# Editing a minibinder against a DUF3168 domain-containing protein

The target was a DUF3168 domain-containing protein from Burkholderiales.

Target sequence: MIEAIQARLRATVPALKLVGDAVGFQSAAERTPTVMPACYVITLGEKPSPNSLGNILIQQVQASIGVILVMRNLGDATGAKAQASIEALRGQVKDQIFGWVPKAGCEPLERGDSNLLAFRDGCVWWQDIYVTSFYDRSKQ

Starting binder sequence: MKSYEELFKEVFNEDFGPNEDKYNKVKKYAPLAKDYIEKNGEFDKEYFREILKKDSSFSITQKVLIVVALLRAYKKYKKQKEEEN

Folding the sequences together gives this model.
Amino acid sequence: MIEAIQARLRATVPALKLVGDAVGFQSAAERTPTVMPACYVITLGEKPSPNSLGNILIQQVQASIGVILVMRNLGDATGAKAQASIEALRGQVKDQIFGWVPKAGCEPLERGDSNLLAFRDGCVWWQDIYVTSFYDRSKQ
Amino acid sequence: MKSYEELFKEVFNEDFGPNEDKYNKVKKYAPLAKDYIEKNGEFDKEYFREILKKDSSFSITQKVLIVVALLRAYKKYKKQKEEEN
């Protein structure tokens, strides 16, 4: 599921110079990224619901995915900085994944919470959460 | 010379902005890091990552940035001590 979201964003949002995973996010947090704008796609958690069927173990699982954007906030008035604004980049990502089915059997991605994670070394770190659900069935 | 805890508060304010309520939720990790550094002579980010893993007050991505802030405070603290020699 994460790989599908990453592949779609690489293919459809050329403004993203890097699309990484949780390991990439860890590395970027430890030092200023050299390639920006960057996007990191991370599973934030999964929440299964209790099984309601007596003879079959099936659980509905809600998955929360963090889409973290990192870009330099230059603060100058050139047209290039306006084009790289965090709001425009968030919109380009949303246009590609909001309502999109990330994997067969998943609900279309919905929006969760959005917030500023940090402002550090002149870089904006923004997180948009996307939510999907799917059913997980025992093979037993 | 600033204490580790004073340096951590400065790093927190730089990274996340001044916010008393958010700082109150995270400030307990500063004396833990100070104690760890005094006992071991170093900072171990994996140790603090495991400790923060248990804290339901923060998301996974916030926890990563908090551990990095603790590490950055350690680096400033160590540099400060080196400059006094």

All structures here were predicted, and every verdict on binding came from scoring those modelled interfaces, not from measurement.

## Step 1: R72->K

R72->K, in the binder's fourth helix, was predicted to be harmless. The arginine had rested against target R120, putting two positive charges close together. Lysine gave up that packing and formed a salt bridge with target D121, but its charge still sat near R120. The trade brought no clear gain, so the starting design was kept.

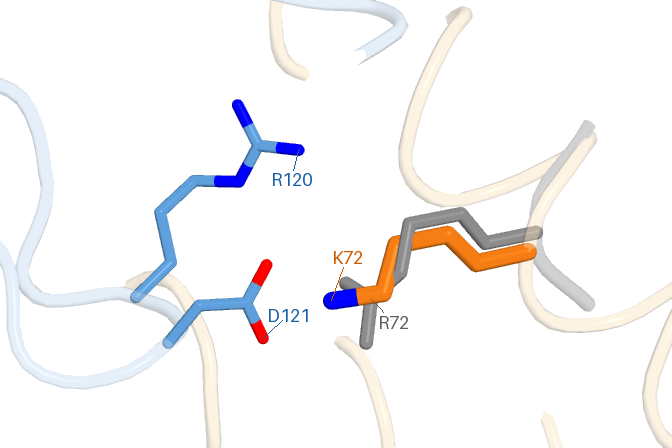
Binder edit R72->K beside target R120 and D121, with the old side chain in gray, the new one in orange and target residues in blue. In every panel, a dashed line is a polar contact in that particular model; the discussion ignores those that don't recur across predictions.

## Step 2: L65->R

L65->R, also in the fourth helix, was predicted to be very damaging. Leucine had nestled against a hydrophobic patch formed by target F25, L117 and W125. With arginine, the binder could not be placed reliably, so there were no new contacts to interpret. A long, charged side chain was probably costly to bury on such a greasy surface, and the edit was dropped.

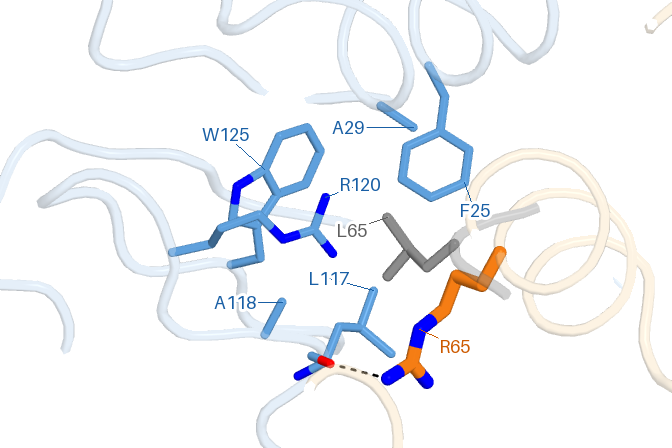
Binder edit L65->R with target F25, A29, L117, A118, R120 and W125.

## Step 3: S59->M

The binder loop edit S59->M was superior by the score. Serine had made no consistent contact, whereas methionine grazed target L44, N115, Q127 and I129. Elsewhere, binder L65 lost contact with target W125, and binder R72 no longer held its charge close to target R120. Extra nonpolar coverage or reduced repulsion may have helped, although such light contacts left the cause uncertain. This became the best design so far.

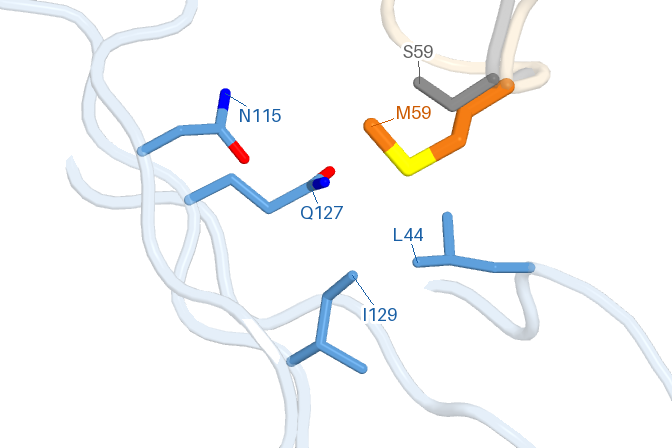
Binder edit S59->M with target L44, N115, Q127 and I129.

## Step 4: R49->K

In the binder's third helix, R49->K was predicted to be tolerated. Arginine had formed a salt bridge with target E30, while lysine only brushed target Q26. Binder L65 also regained its contact with target W125. The level result suggested that this salt bridge was not essential. The edit was not carried forward.

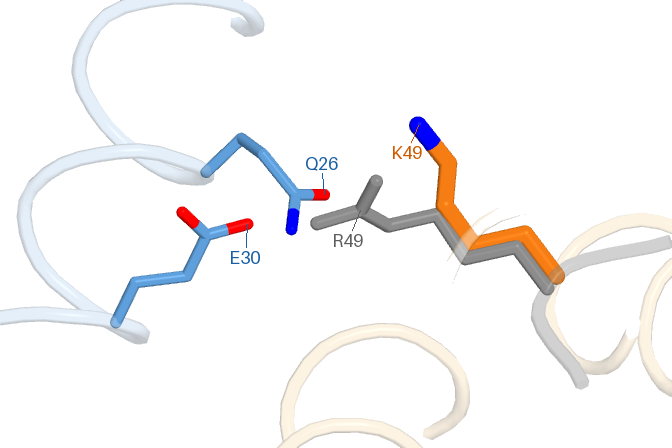
Binder edit R49->K with target Q26 and E30.

## Step 5: T61->N

By the score, T61->N in the fourth helix was far inferior to the best design so far. Like threonine, asparagine lay against target F25 and I68 and hydrogen-bonded to target Q127, and binder L65 even picked up target W125. The contacts therefore did not explain the drop. Possibly the larger, more polar amide was harder to bury beside hydrophobic residues. Threonine stayed.

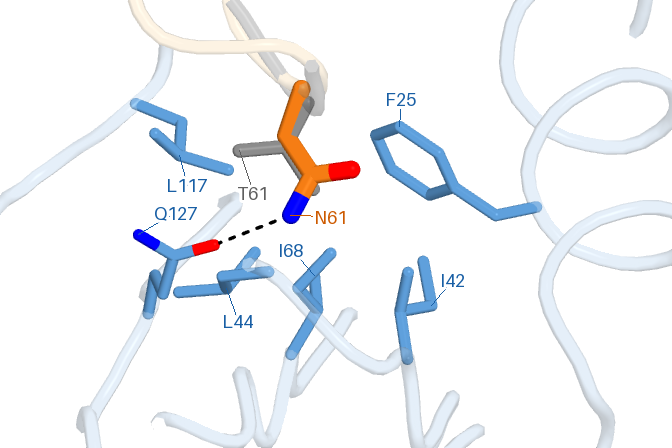
Binder edit T61->N with target F25, I42, L44, I68, L117 and Q127.

## Step 6: L65->Y

L65->Y was predicted to be very harmful. Tyrosine kept leucine's contacts with target F25 and L117 and also reached A29, A118 and W125, while binder T61 gained target L117. However, binder D15, F16 and V68 lost their packing against target R120, A118 and A29, respectively. The bulky ring seemed to win its contacts at the expense of the surrounding interface, and it was discarded.

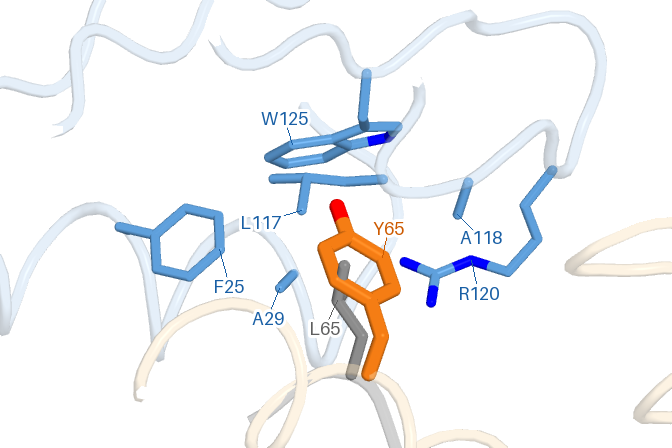
Binder edit L65->Y with target F25, A29, L117, A118, R120 and W125.

## Step 7: R49->Y

R49->Y was predicted to be advantageous. In place of arginine's salt bridge to target E30, tyrosine lay against both Q26 and E30 on the target helix and hydrogen-bonded to E30. The ring probably offered a broader, more rigid packing surface than arginine or lysine, while its hydroxyl could preserve a polar link. Y49 joined M59 in the best design so far.

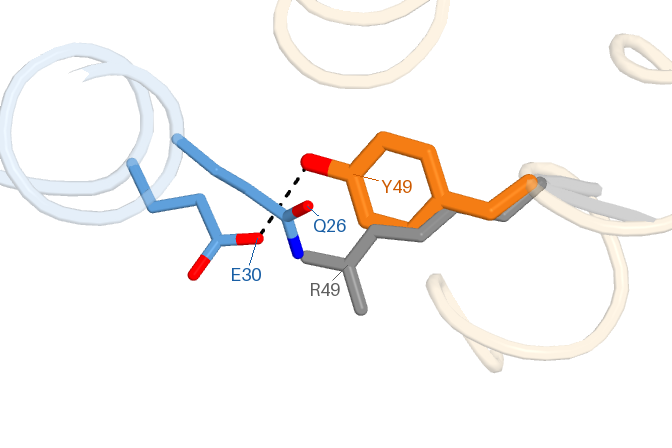
Binder edit R49->Y with target Q26 and E30.

## Step 8: E14->A

E14->A, in the binder's first helix, was neither superior nor inferior by the score. Both residues only skimmed target F119, so the glutamate side chain apparently contributed little. A salt bridge appeared between binder R72 and target D121, again without a clear benefit. Glutamate was retained.

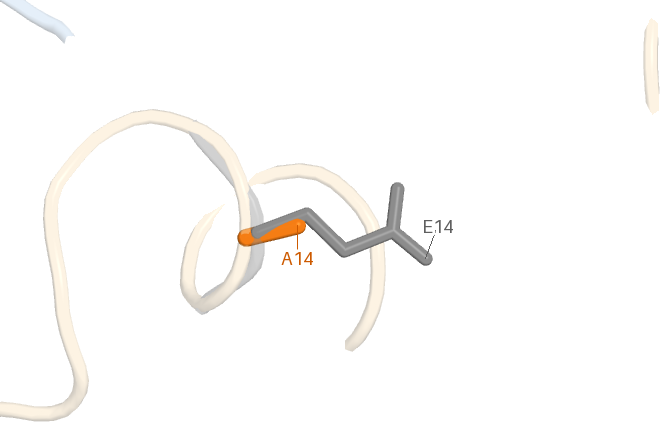
Binder edit E14->A, with no target residue near enough to be drawn.

## Step 9: D15->S

One residue along, D15->S was predicted to be harmless. Serine lost aspartate's packing against target R120 but kept the backbone-to-backbone hydrogen bond with target F119, and binder R72 gained a salt bridge to target D121. A main-chain bond needs no particular side chain, which may be why a small replacement sufficed. The edit was not adopted.

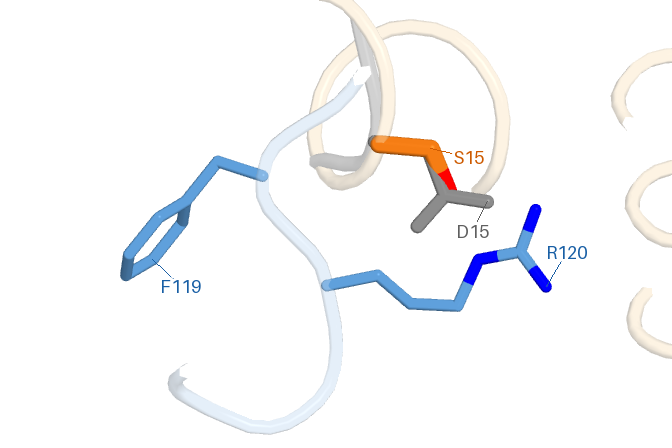
Binder edit D15->S with target F119 and R120.

## Step 10: L65->A

L65->A was inferior by the score. Alanine no longer reached target F25 or L117, although its backbone hydrogen-bonded to target R120. Binder F16 and T61 picked up target L117, and binder M59 settled against target I129, but this apparently could not replace the lost packing. Leucine stayed, and the results at this position pointed to a need for a medium-sized hydrophobic side chain.

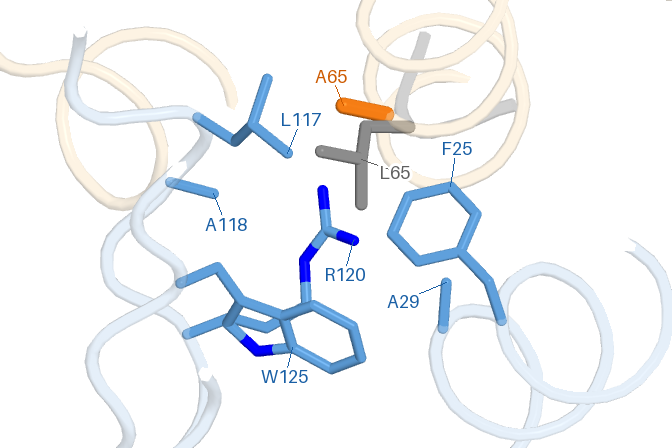
Binder edit L65->A with target F25, A29, L117, A118, R120 and W125.

## Step 11: V68->T

V68->T, in the binder's fourth helix, was predicted to be helpful. Threonine has nearly the shape of valine, with a hydroxyl replacing one methyl. It kept the packing against target A29 and E30 and added a hydrogen bond to target R120. That arginine also gained a salt bridge from binder D15 and a hydrogen bond with the backbone of binder L65, whose side chain again met target W125.

The benefit plausibly came from this polar network, built without sacrificing fit. The best design so far now carried Y49, M59 and T68.

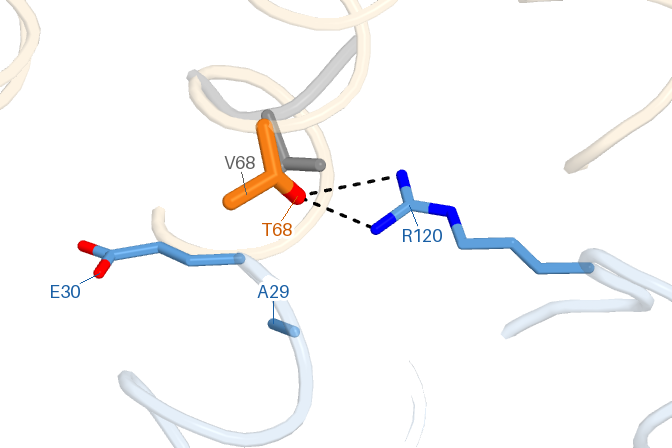
Binder edit V68->T with target A29, E30 and R120.

## Step 12: D15->Y

D15->Y was predicted to be severely damaging and was dropped. Tyrosine kept the main-chain bond to target F119 and still touched target R120, but could not form the salt bridge. Target R120 also lost its hydrogen bond to binder L65 and its packing with binder R72, while binder E14 ended up near the like charge of target D121.

Serine had been tolerated here, though before the salt bridge appeared. The ring's bulk may therefore have mattered as well as the missing charge.

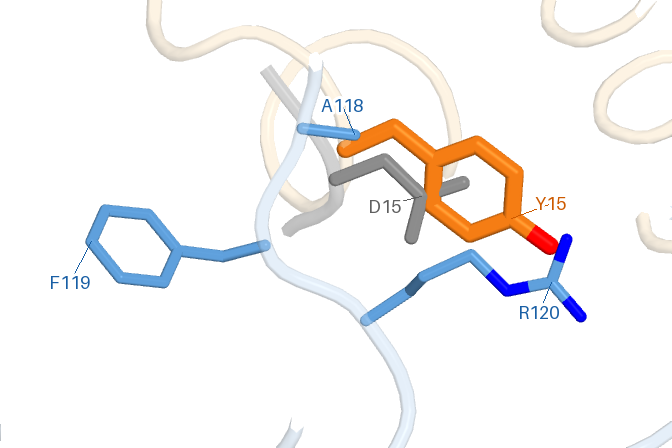
Binder edit D15->Y with target A118, F119 and R120.

## Step 13: I60->V

Early in the fourth helix, I60->V was predicted to be tolerated. Valine rested against target L44 just as isoleucine had, suggesting that either branched hydrophobic residue could supply this contact. With nothing gained, isoleucine remained.

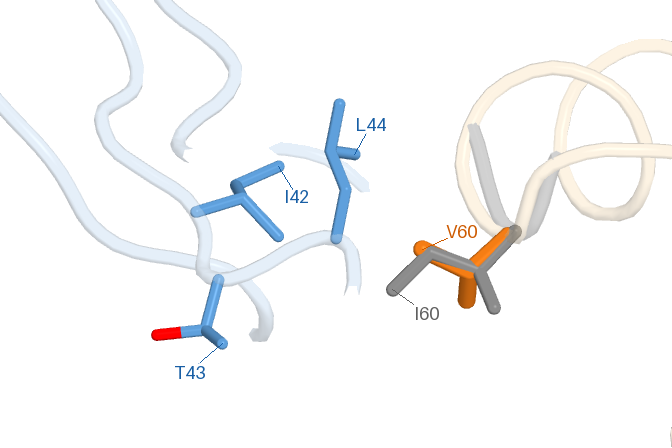
Binder edit I60->V with target I42, T43 and L44.

## Step 14: T68->S

T68->S was predicted to be harmful. Serine held on to the hydrogen bond with target R120 and the contact with target A29, and added a hydrogen bond to the A29 backbone, but it no longer packed against target E30. Elsewhere, binder T61 gained target L44, binder E46 was no longer near the like charge of target E30, and binder R72 lost a salt bridge to target D121. Threonine was kept, its likely advantage being that it combined valine's packing with serine's hydroxyl.

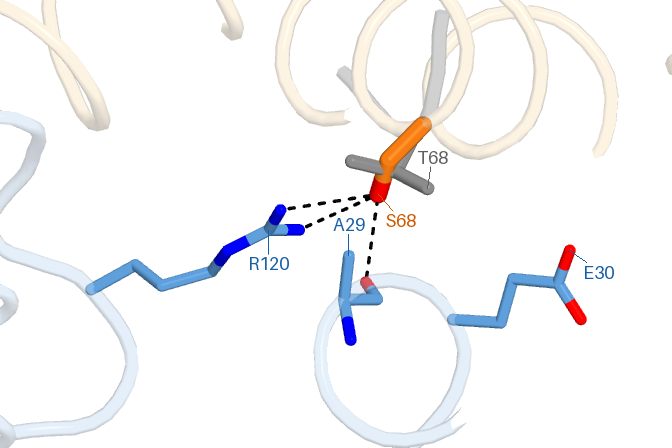
Binder edit T68->S with target A29, E30 and R120.

## Step 15: T61->S

T61->S left the score about level with the best design so far. Serine preserved the contact with target F25 and the hydrogen bond to target Q127, but stopped packing against target I68 and Q127. Taken with the asparagine result, this suggested that a small hydroxyl-bearing residue suited the site and that the methyl was dispensable. The edit was not kept.

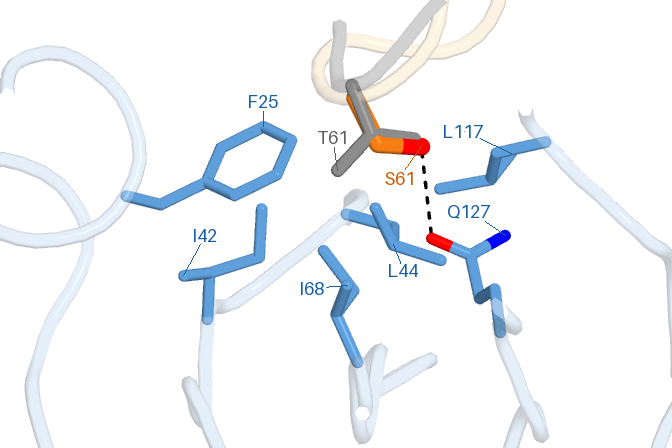
Binder edit T61->S with target F25, I42, L44, I68, L117 and Q127.

## Step 16: E14->R

The charge reversal E14->R was predicted to be harmless. Arginine, like glutamate and alanine, made only glancing contact with target F119, as would be expected at the fringe of an interface. Glutamate stayed in place.

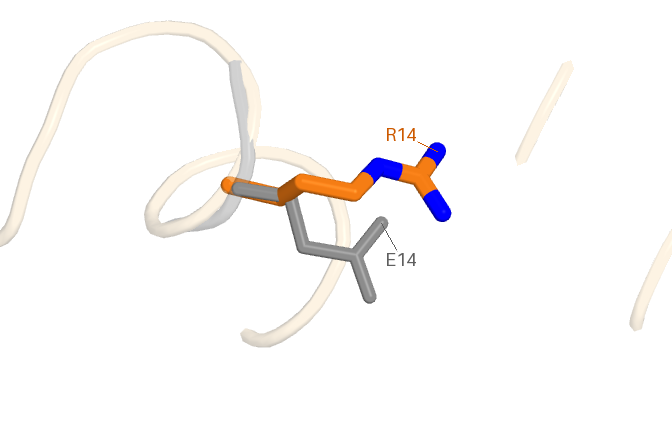
Binder edit E14->R, with no target residue close enough to be shown.

## The final design: R49->Y/S59->M/V68->T

The best design overall came from step 11. It was far superior to the starting binder by the score, and its interface was predicted with confidence.

Final binder sequence: MKSYEELFKEVFNEDFGPNEDKYNKVKKYAPLAKDYIEKNGEFDKEYFYEILKKDSSFMITQKVLIVTALLRAYKKYKKQKEEEN

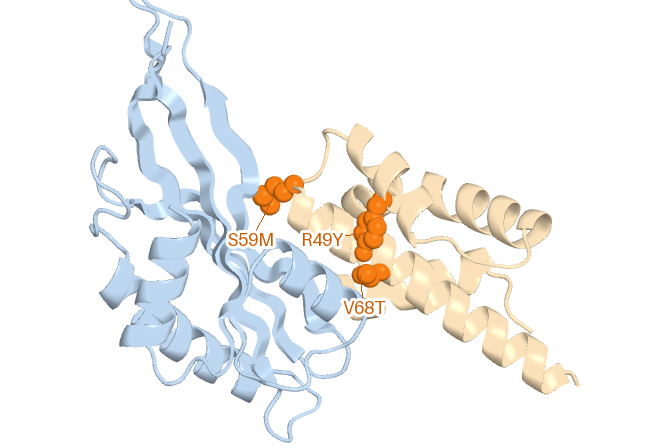
The whole final complex, with the target in pale blue, the binder in pale orange and the side chains changed by R49->Y/S59->M/V68->T as orange spheres.

## What this target wanted from a binder

The predictions favored a fourth helix lying across the target's hydrophobic patch. Binder position 65 did best as leucine against target F25, L117 and W125. Binder position 61 suited threonine or serine bonded to target Q127, and position 60 accepted isoleucine or valine against target L44. Binder F16, K45 and V64 also made contacts but were never varied.

Around that core, the models preferred side chains that could both pack and hydrogen-bond: tyrosine at binder position 49 against target Q26 and E30, and threonine at binder position 68 among target A29, E30 and R120. Methionine was favored over serine at binder position 59, despite only light contact. Binder D15 paired its backbone with target F119 and its charge with target R120, while the swaps tried at binder positions 14 and 72 made little difference.

The predictions argued against arginine, tyrosine or alanine at binder position 65, asparagine at 61, tyrosine at 15, and trimming threonine to serine at 68.